Q: The target is a fungal Eka-like protein.

Its sequence is: MTGAKPANCLNALGGQLKKWSSNPVTGYYRNGFCQVGPDDIGNHSVAATLSDPFLDFTASRGNNLRSIGLKAGCKWCLCAARWREAFEFAKSQSLSSNDTINNNPIVPRVNLNATNIKALDVVKLEELRGFADDA

The starting minibinder is: DEIEEILYYFYELFKKNKEAREIYIEFKKENGYSDSLPPPTKEEHLKILLKFYKYLIKELKKRKLKQ

Folding the sequences together gives this model.
Amino acid sequence: MTGAKPANCLNALGGQLKKWSSNPVTGYYRNGFCQVGPDDIGNHSVAATLSDPFLDFTASRGNNLRSIGLKAGCKWCLCAARWREAFEFAKSQSLSSNDTINNNPIVPRVNLNATNIKALDVVKLEELRGFADDA
Amino acid sequence: DEIEEILYYFYELFKKNKEAREIYIEFKKENGYSDSLPPPTKEEHLKILLKFYKYLIKELKKRKLKQ
Repeated sequence: MTGAKPANCLNALGGQLKKWSSNPVTGYYRNGFCQVGPDDIGNHSVAATLSDPFLDFTASRGNNLRSIGLKAGCKWCLCAARWREAFEFAKSQSLSSNDTINNNPIVPRVNLNATNIKALDVVKLEELRGFADDA
Repeated sequence: DEIEEILYYFYELFKKNKEAREIYIEFKKENGYSDSLPPPTKEEHLKILLKFYKYLIKELKKRKLKQ
């Protein structure tokens, strides 16, 4: 019982997980927190701010977030693998063009205090830091 | 919240019982539920879990017969 409560969740920095959004109400359990439970196979851990380039990109990979009413600017607990897909694509573009990956608008900005530590099962903390607005 | 308490019951079930969690993964794949797009509301999440419960009972019976 206590293990299911957001107050017992750690963020990517090792602190207490902060709420990400109540409007839209986000999170796998729709409680506003990027809480990752054992049934959350998608690992909805990354506290992201969506952008139009990301929404276009992730829809092209079969993840149409607009179909559930999300738009640019929405705060969303994003599937960590979907964040990684965008990051890896941006990395491939950076190698081709020598552009800085951290400025690629395809990759969502993140909030590390609201990102569940389980995101680190999929991506490195240093990779998230490059897109963090809060740390 | 009655729905949240039921969701937390399944959370603990999946945490404690690897077999139940694996069966839930199979159930989601067979019914085409997205790993990336969670249910839009906790009410829809509950509906999916109730359907899963029926599936779980059936699957556990099959596994006992194979032993």

A: Every structure and outcome here is a computed prediction, with no experiment to confirm it.

Q: In the first trial, does changing the binder's Lys15 to Trp and Arg21 to Ile weaken predicted binding?

A: Yes, it does. Positive side chains in helices 1 and 2 become hydrophobic, but neither design docks reliably, so contacts cannot explain the decline. The start remains the parent sequence, on which the next mutations are made.

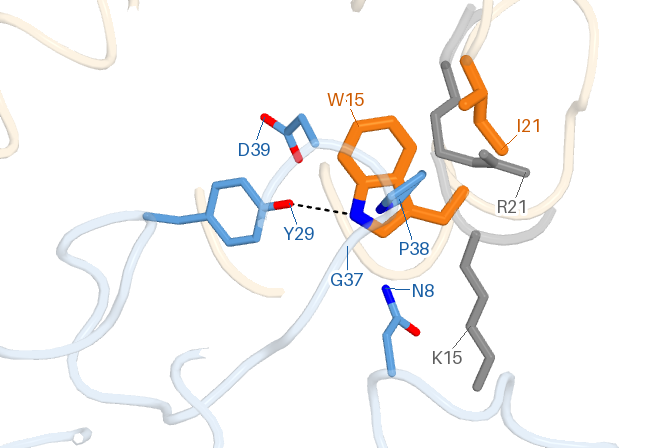
Lys15 to Trp and Arg21 to Ile, overlaid near target Tyr29, Pro38 and Asp39, with old side chains gray, new ones orange and target residues blue. In every panel, a dashed line is a polar contact in that particular model; the discussion ignores those that don't recur across predictions.

Q: Do Ser36 to Asp and Tyr53 to Glu reduce the binder's predicted affinity?

A: Yes, they reduce it. They add negative charge to the loop and helix 3, again without a dependable structure to show why that matters.

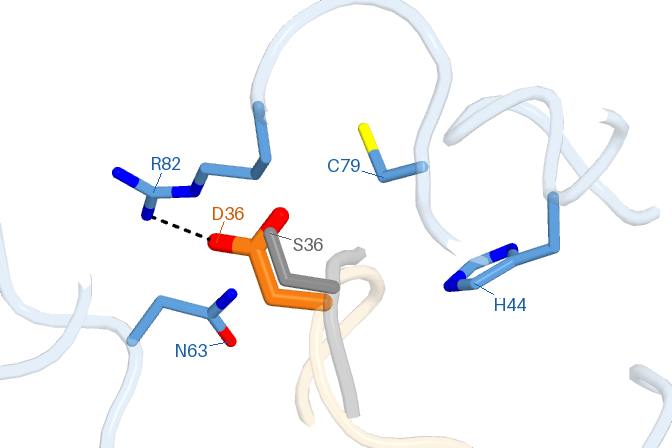
Ser36 to Asp, with target His44, Asn63 and Arg82.

Q: What outcome would you anticipate from Glu12 to Tyr and Pro39 to Asp?

A: A decline in predicted binding. Helix 1 gains an aromatic ring and the loop loses a rigid proline, but the binder's placement stays too uncertain to suggest a cause.

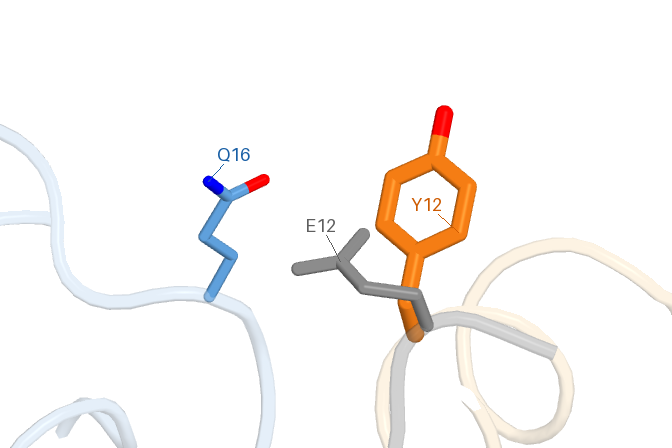
Glu12 to Tyr, overlaid near target Gln16.

Q: Imagine the parent sequence with only Leu37 to Ile and Lys42 to His. How does its affinity compare?

A: It is predicted to be far higher, and this becomes the parent sequence. The binder now docks in a defined way. Its loop residue Ile37 rests against target Leu65 and Ile68, while its His42, in helix 3, hydrogen-bonds to the backbone of target Tyr29 and Arg30. The branched isoleucine may fit that hydrophobic patch, and histidine may hold a hydrogen bond more steadily than flexible lysine. Neither can be credited alone.

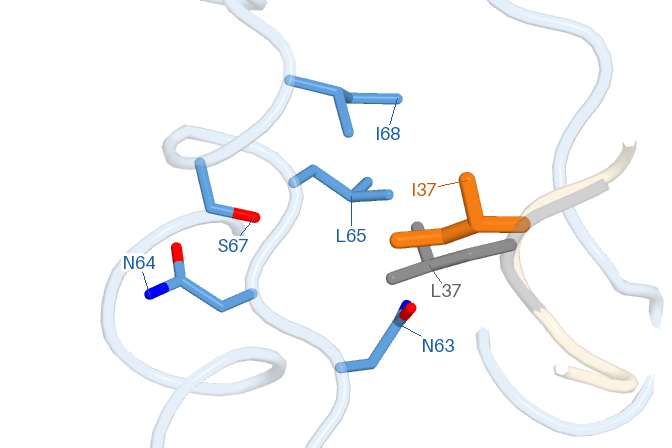
Leu37 to Ile, with target Leu65 and Ile68.

Q: Is Tyr8 to Asp with Leu60 to Lys a gain-of-affinity change?

A: No, predicted affinity falls sharply. Binder Tyr8 lies against target Ala4 and hydrogen-bonds to target Asn31 and Gln35, whereas the shorter Asp only meets target Thr2. Elsewhere, hydrogen bonds to target Tyr28, Asp39 and His44 disappear, though new packing forms against its Trp76 and Arg82. Binder position 60 has no lasting target contact either way, so losing the tyrosine is the likelier cause.

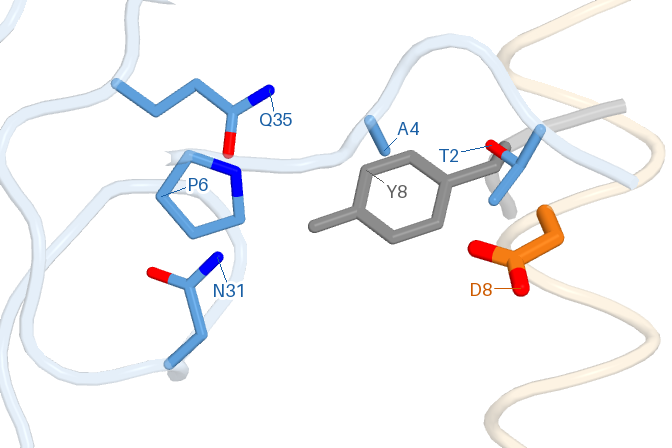
Tyr8 to Asp, with target Thr2, Ala4, Asn31 and Gln35.

Q: Do Glu4 to Asp and Tyr8 to Asp strengthen or weaken the complex?

A: They greatly weaken the modelled complex, leaving no reliable docking. In the parent sequence, Glu4 and Tyr8 both hydrogen-bond to target Asn31, which the shorter aspartates may fail to reach.

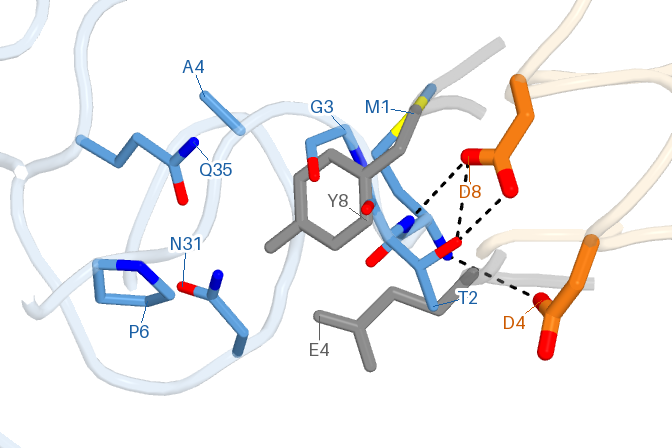
Glu4 to Asp and Tyr8 to Asp, with target Ala4, Asn31 and Gln35.

Q: Do Leu7 to Met and Phe14 to Leu weaken binding?

A: Yes, the prediction is far weaker, and the binder's position becomes uncertain. In the parent sequence, Leu7 sits against target Tyr29, and Phe14 against target Pro38 and Asp39. Both replacements remain hydrophobic, which suggests that shape matters at one or both sites.

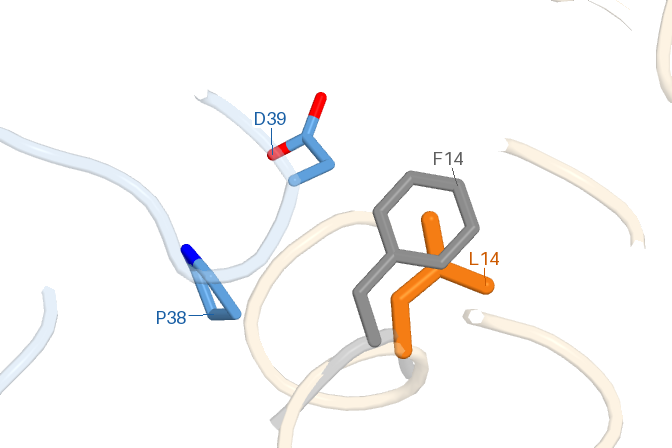
Phe14 to Leu, overlaid near target Pro38 and Asp39.

Q: Do Tyr11 to Val and Pro38 to Tyr reduce the binder's affinity?

A: Yes, computed affinity drops steeply, with no settled docking. Binder Tyr11 spans target Ala4, Tyr29, Gly37 and Pro38, probably more surface than valine can cover. The binder's own Pro38 nestles against target Tyr28, Arg30 and His44, and its backbone hydrogen-bonds to that arginine. A tyrosine there could crowd the site or loosen the loop.

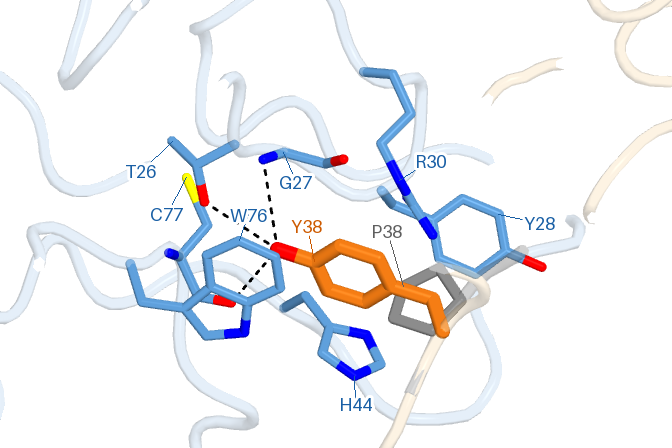
Binder Pro38 to Tyr, with target Tyr28, Arg30, His44 and Trp76.

Q: What would you expect from Leu13 to Tyr and Lys15 to Asn?

A: A large decline in predicted binding, with no trustworthy placement. The contacts do not explain it, since binder Leu13 has no consistent partner on the target and binder Lys15 only grazes target Pro38. A bulkier ring, or asparagine's poor fit to helices, might disturb helix 1.

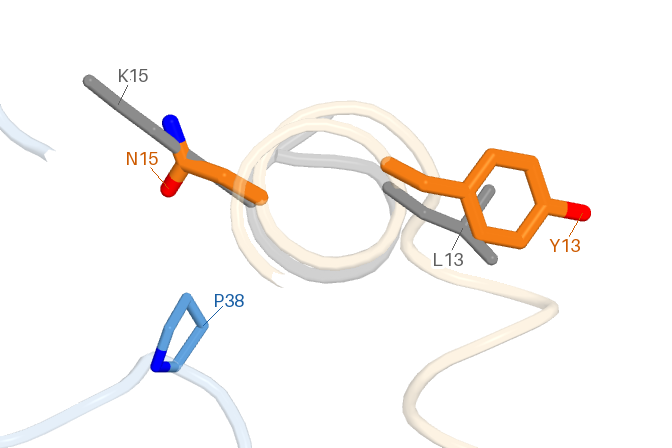
Leu13 to Tyr and Lys15 to Asn, overlaid and shown with target Pro38.

Q: Suppose a binder differs from the parent sequence only by Ile25 to Val and Pro40 to Met. How does it compare?

A: Its predicted affinity is much lower. Binder Val25 still meets target Ile41. Binder Met40 touches target Ile68 but lacks the proline's backbone hydrogen bond to target Arg30. Farther away, binder Tyr8 gains contact with target Met1 but loses its bonds to target Asn31 and Gln35, and binder Lys28 loses its bond to target Tyr28. This suggests a shift across the interface.

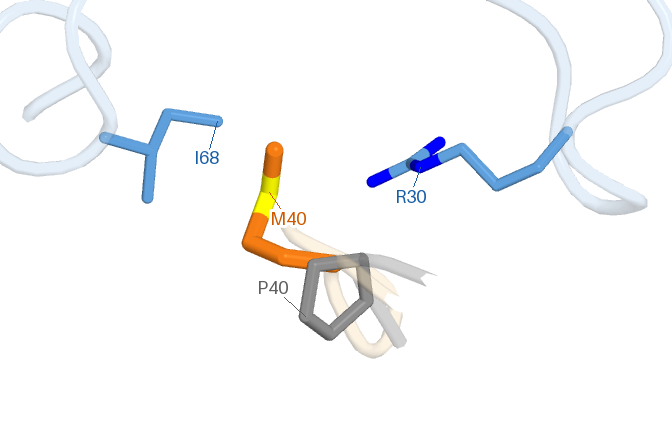
Pro40 to Met, with target Arg30 and Ile68.

Q: Do Tyr8 to Glu and Lys15 to Glu bring a gain in affinity?

A: No, a large loss is predicted, and the docking becomes unreliable. Glutamate is longer than aspartate but still lacks the ring that binder Tyr8 lays against target Ala4. Reversing the charge at binder position 15, beside target Pro38, may also contribute.

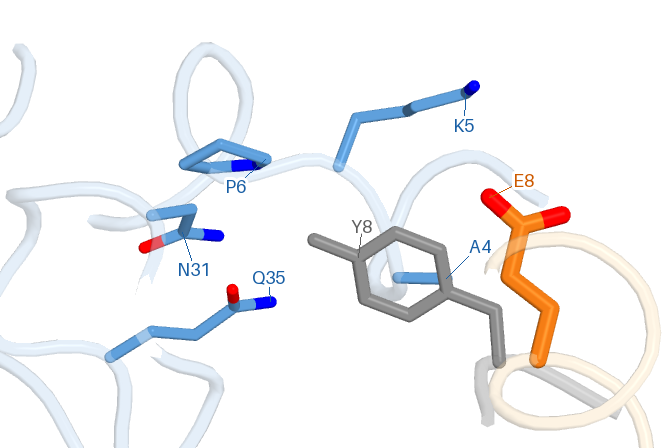
Tyr8 to Glu, overlaid near target Ala4, Asn31 and Gln35.

Q: Do the binder mutations Pro38 to Gln and Pro40 to Asp strengthen or weaken the complex?

A: They are predicted to weaken it severely, with no clear arrangement remaining. Both prolines hydrogen-bond through their backbones to target Arg30. Other residues have the same backbone oxygen, so proline's value may lie in holding the loop in shape.

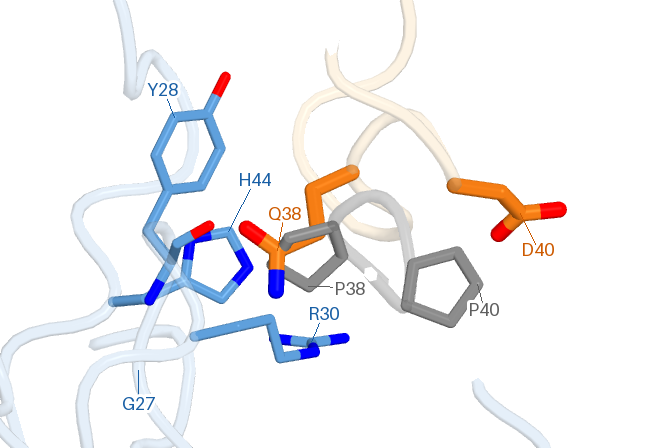
Pro38 to Gln and Pro40 to Asp, with target Tyr28, Arg30 and His44.

Q: Does combining Phe14 to Leu with Ser36 to Asp weaken binding?

A: Yes, modelled binding is far weaker, and the placement is again doubtful. In the parent sequence, Ser36 hydrogen-bonds to target Arg82 and, through its backbone, to target His44. Aspartate could plausibly suit that arginine, so suspicion falls on losing the Phe14 ring against target Pro38 and Asp39, though this trial cannot separate the mutations.

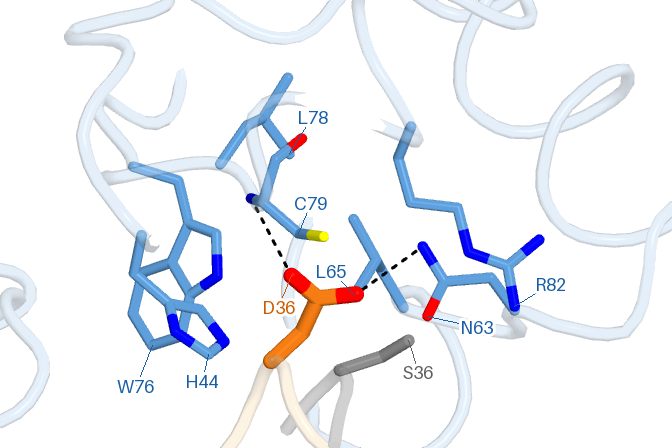
Ser36 to Asp, with target His44, Asn63, Trp76 and Arg82.

Q: Do Leu7 to Val and Ile25 to Val reduce affinity?

A: Yes, greatly, according to the prediction, and no dependable docking survives. Both mutations trim hydrophobic side chains, which meet target Tyr29 and Ile41 respectively. Binder Val25 keeps its contact in the trial with Pro40 to Met, so position 7 may matter more here, although both trials fare poorly.

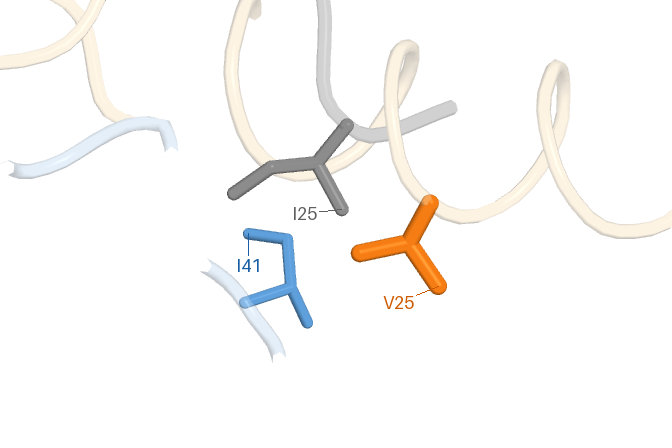
Ile25 to Val, with target Ile41.

Q: What would you anticipate for Glu12 to Lys with Lys15 to Trp?

A: A steep decline in computed binding, with the binder's position unresolved. Binder Glu12 only brushes target Met1 and Ala4, as binder Lys15 does target Pro38. Such light contacts do not account for the loss, though altered charge or tryptophan's bulk might.

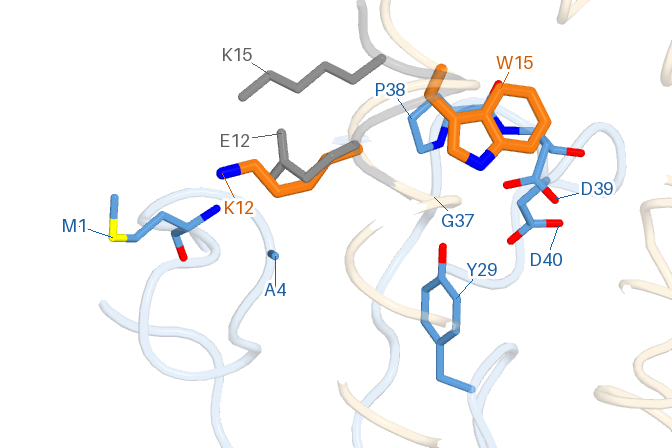
Glu12 to Lys and Lys15 to Trp, overlaid near target Met1, Ala4 and Pro38.

Q: Picture the parent sequence with Leu7 to Tyr and Tyr8 to Arg. How does its affinity compare?

A: It is expected to be far lower, and no convincing complex forms. Tyrosine may be too large where binder Leu7 meets target Tyr29. Arginine can donate hydrogen bonds but may not reproduce binder Tyr8's fit against target Ala4, Asn31 and Gln35. Charges of both signs at position 8 thus accompany large predicted losses.

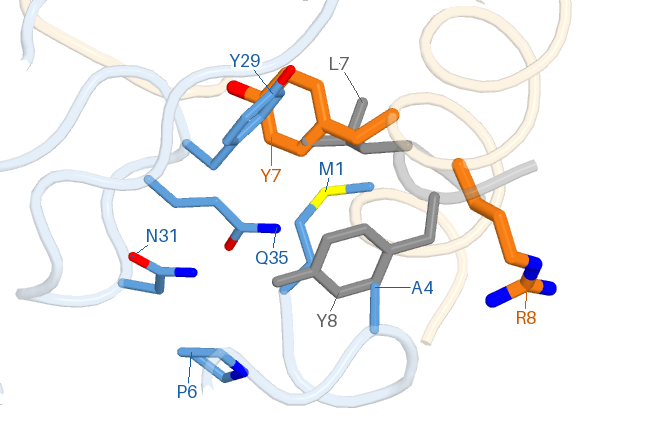
Leu7 to Tyr and Tyr8 to Arg, with target Tyr29, Asn31 and Gln35.

Q: Is Asp35 to Ile with Ser36 to Asp a gain-of-affinity change?

A: Yes, predicted affinity improves, and this becomes the parent sequence. Both positions keep their backbone hydrogen bonds to target His44. Binder Ile35 lies against target Ile41 as the aspartate does, probably with a better hydrophobic match. Binder Asp36 replaces serine's hydrogen bond to target Arg82 with a salt bridge and also touches target Asn63.

Elsewhere, binder Tyr8 and Lys29 gain contact with target Tyr29 and Ile41 respectively, while target Arg30 loses its packing with binder Pro38 and its bond to binder Pro40. Ser36 to Asp also appears in two losing trials, so any benefit from it may depend on the accompanying mutation.

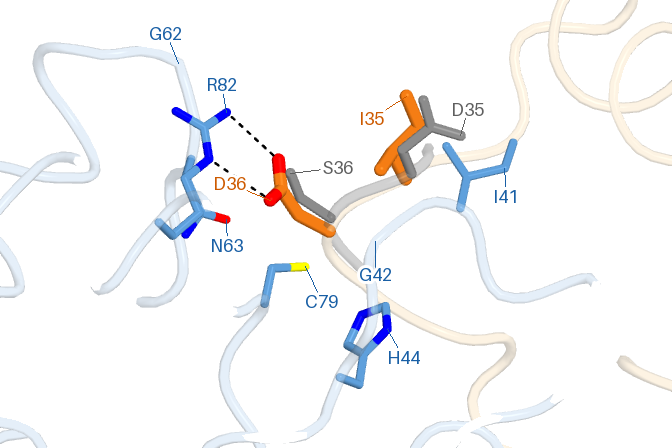
Asp35 to Ile and Ser36 to Asp, with target Ile41, His44, Asn63 and Arg82.

Q: Which design is best overall?

A: The one carrying Asp35 to Ile, Ser36 to Asp, Leu37 to Ile and Lys42 to His. It is predicted to bind far better than the start, with a confidently modelled interface.

Its sequence is: DEIEEILYYFYELFKKNKEAREIYIEFKKENGYSIDIPPPTHEEHLKILLKFYKYLIKELKKRKLKQ

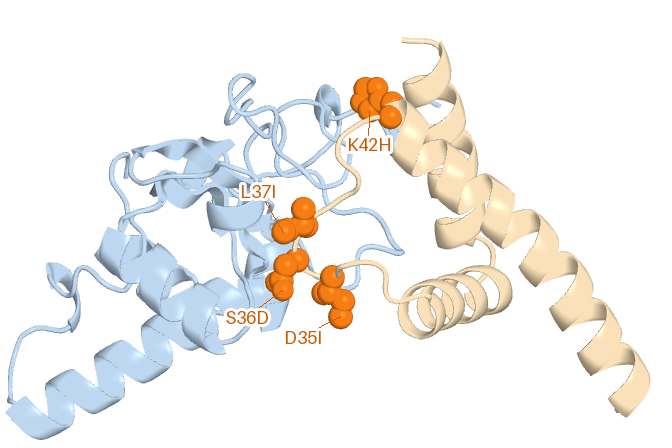
The whole final complex, with the target pale blue, the binder pale orange and side chains that differ from the start as orange spheres.

Q: What does this target want from a binder?

A: The predictions favor a loop with hydrophobic side chains at 35 and 37, facing target Ile41 and Ile68, and an acid between them for target Arg82. They favor keeping prolines at 38 and 40, in a loop whose backbone bonds to target His44 and Arg30, followed by histidine at 42 for the backbone of target Tyr29 and Arg30.

In helix 1, they favor aromatic residues: Tyr8 to pack and to bond with target Asn31 and Gln35, and Tyr11 and Phe14 around target Pro38. Binder Glu4 also bonds to target Asn31. In helix 2, Ile25 covers target Ile41, and Lys28 forms a salt bridge with target Asp39.

The predictions argue against charge at binder position 8, smaller side chains at 11, 14 or 25, and replacing Leu7, Lys15, Pro38 or Pro40. Because every trial pairs two mutations, each of these preferences is an inference.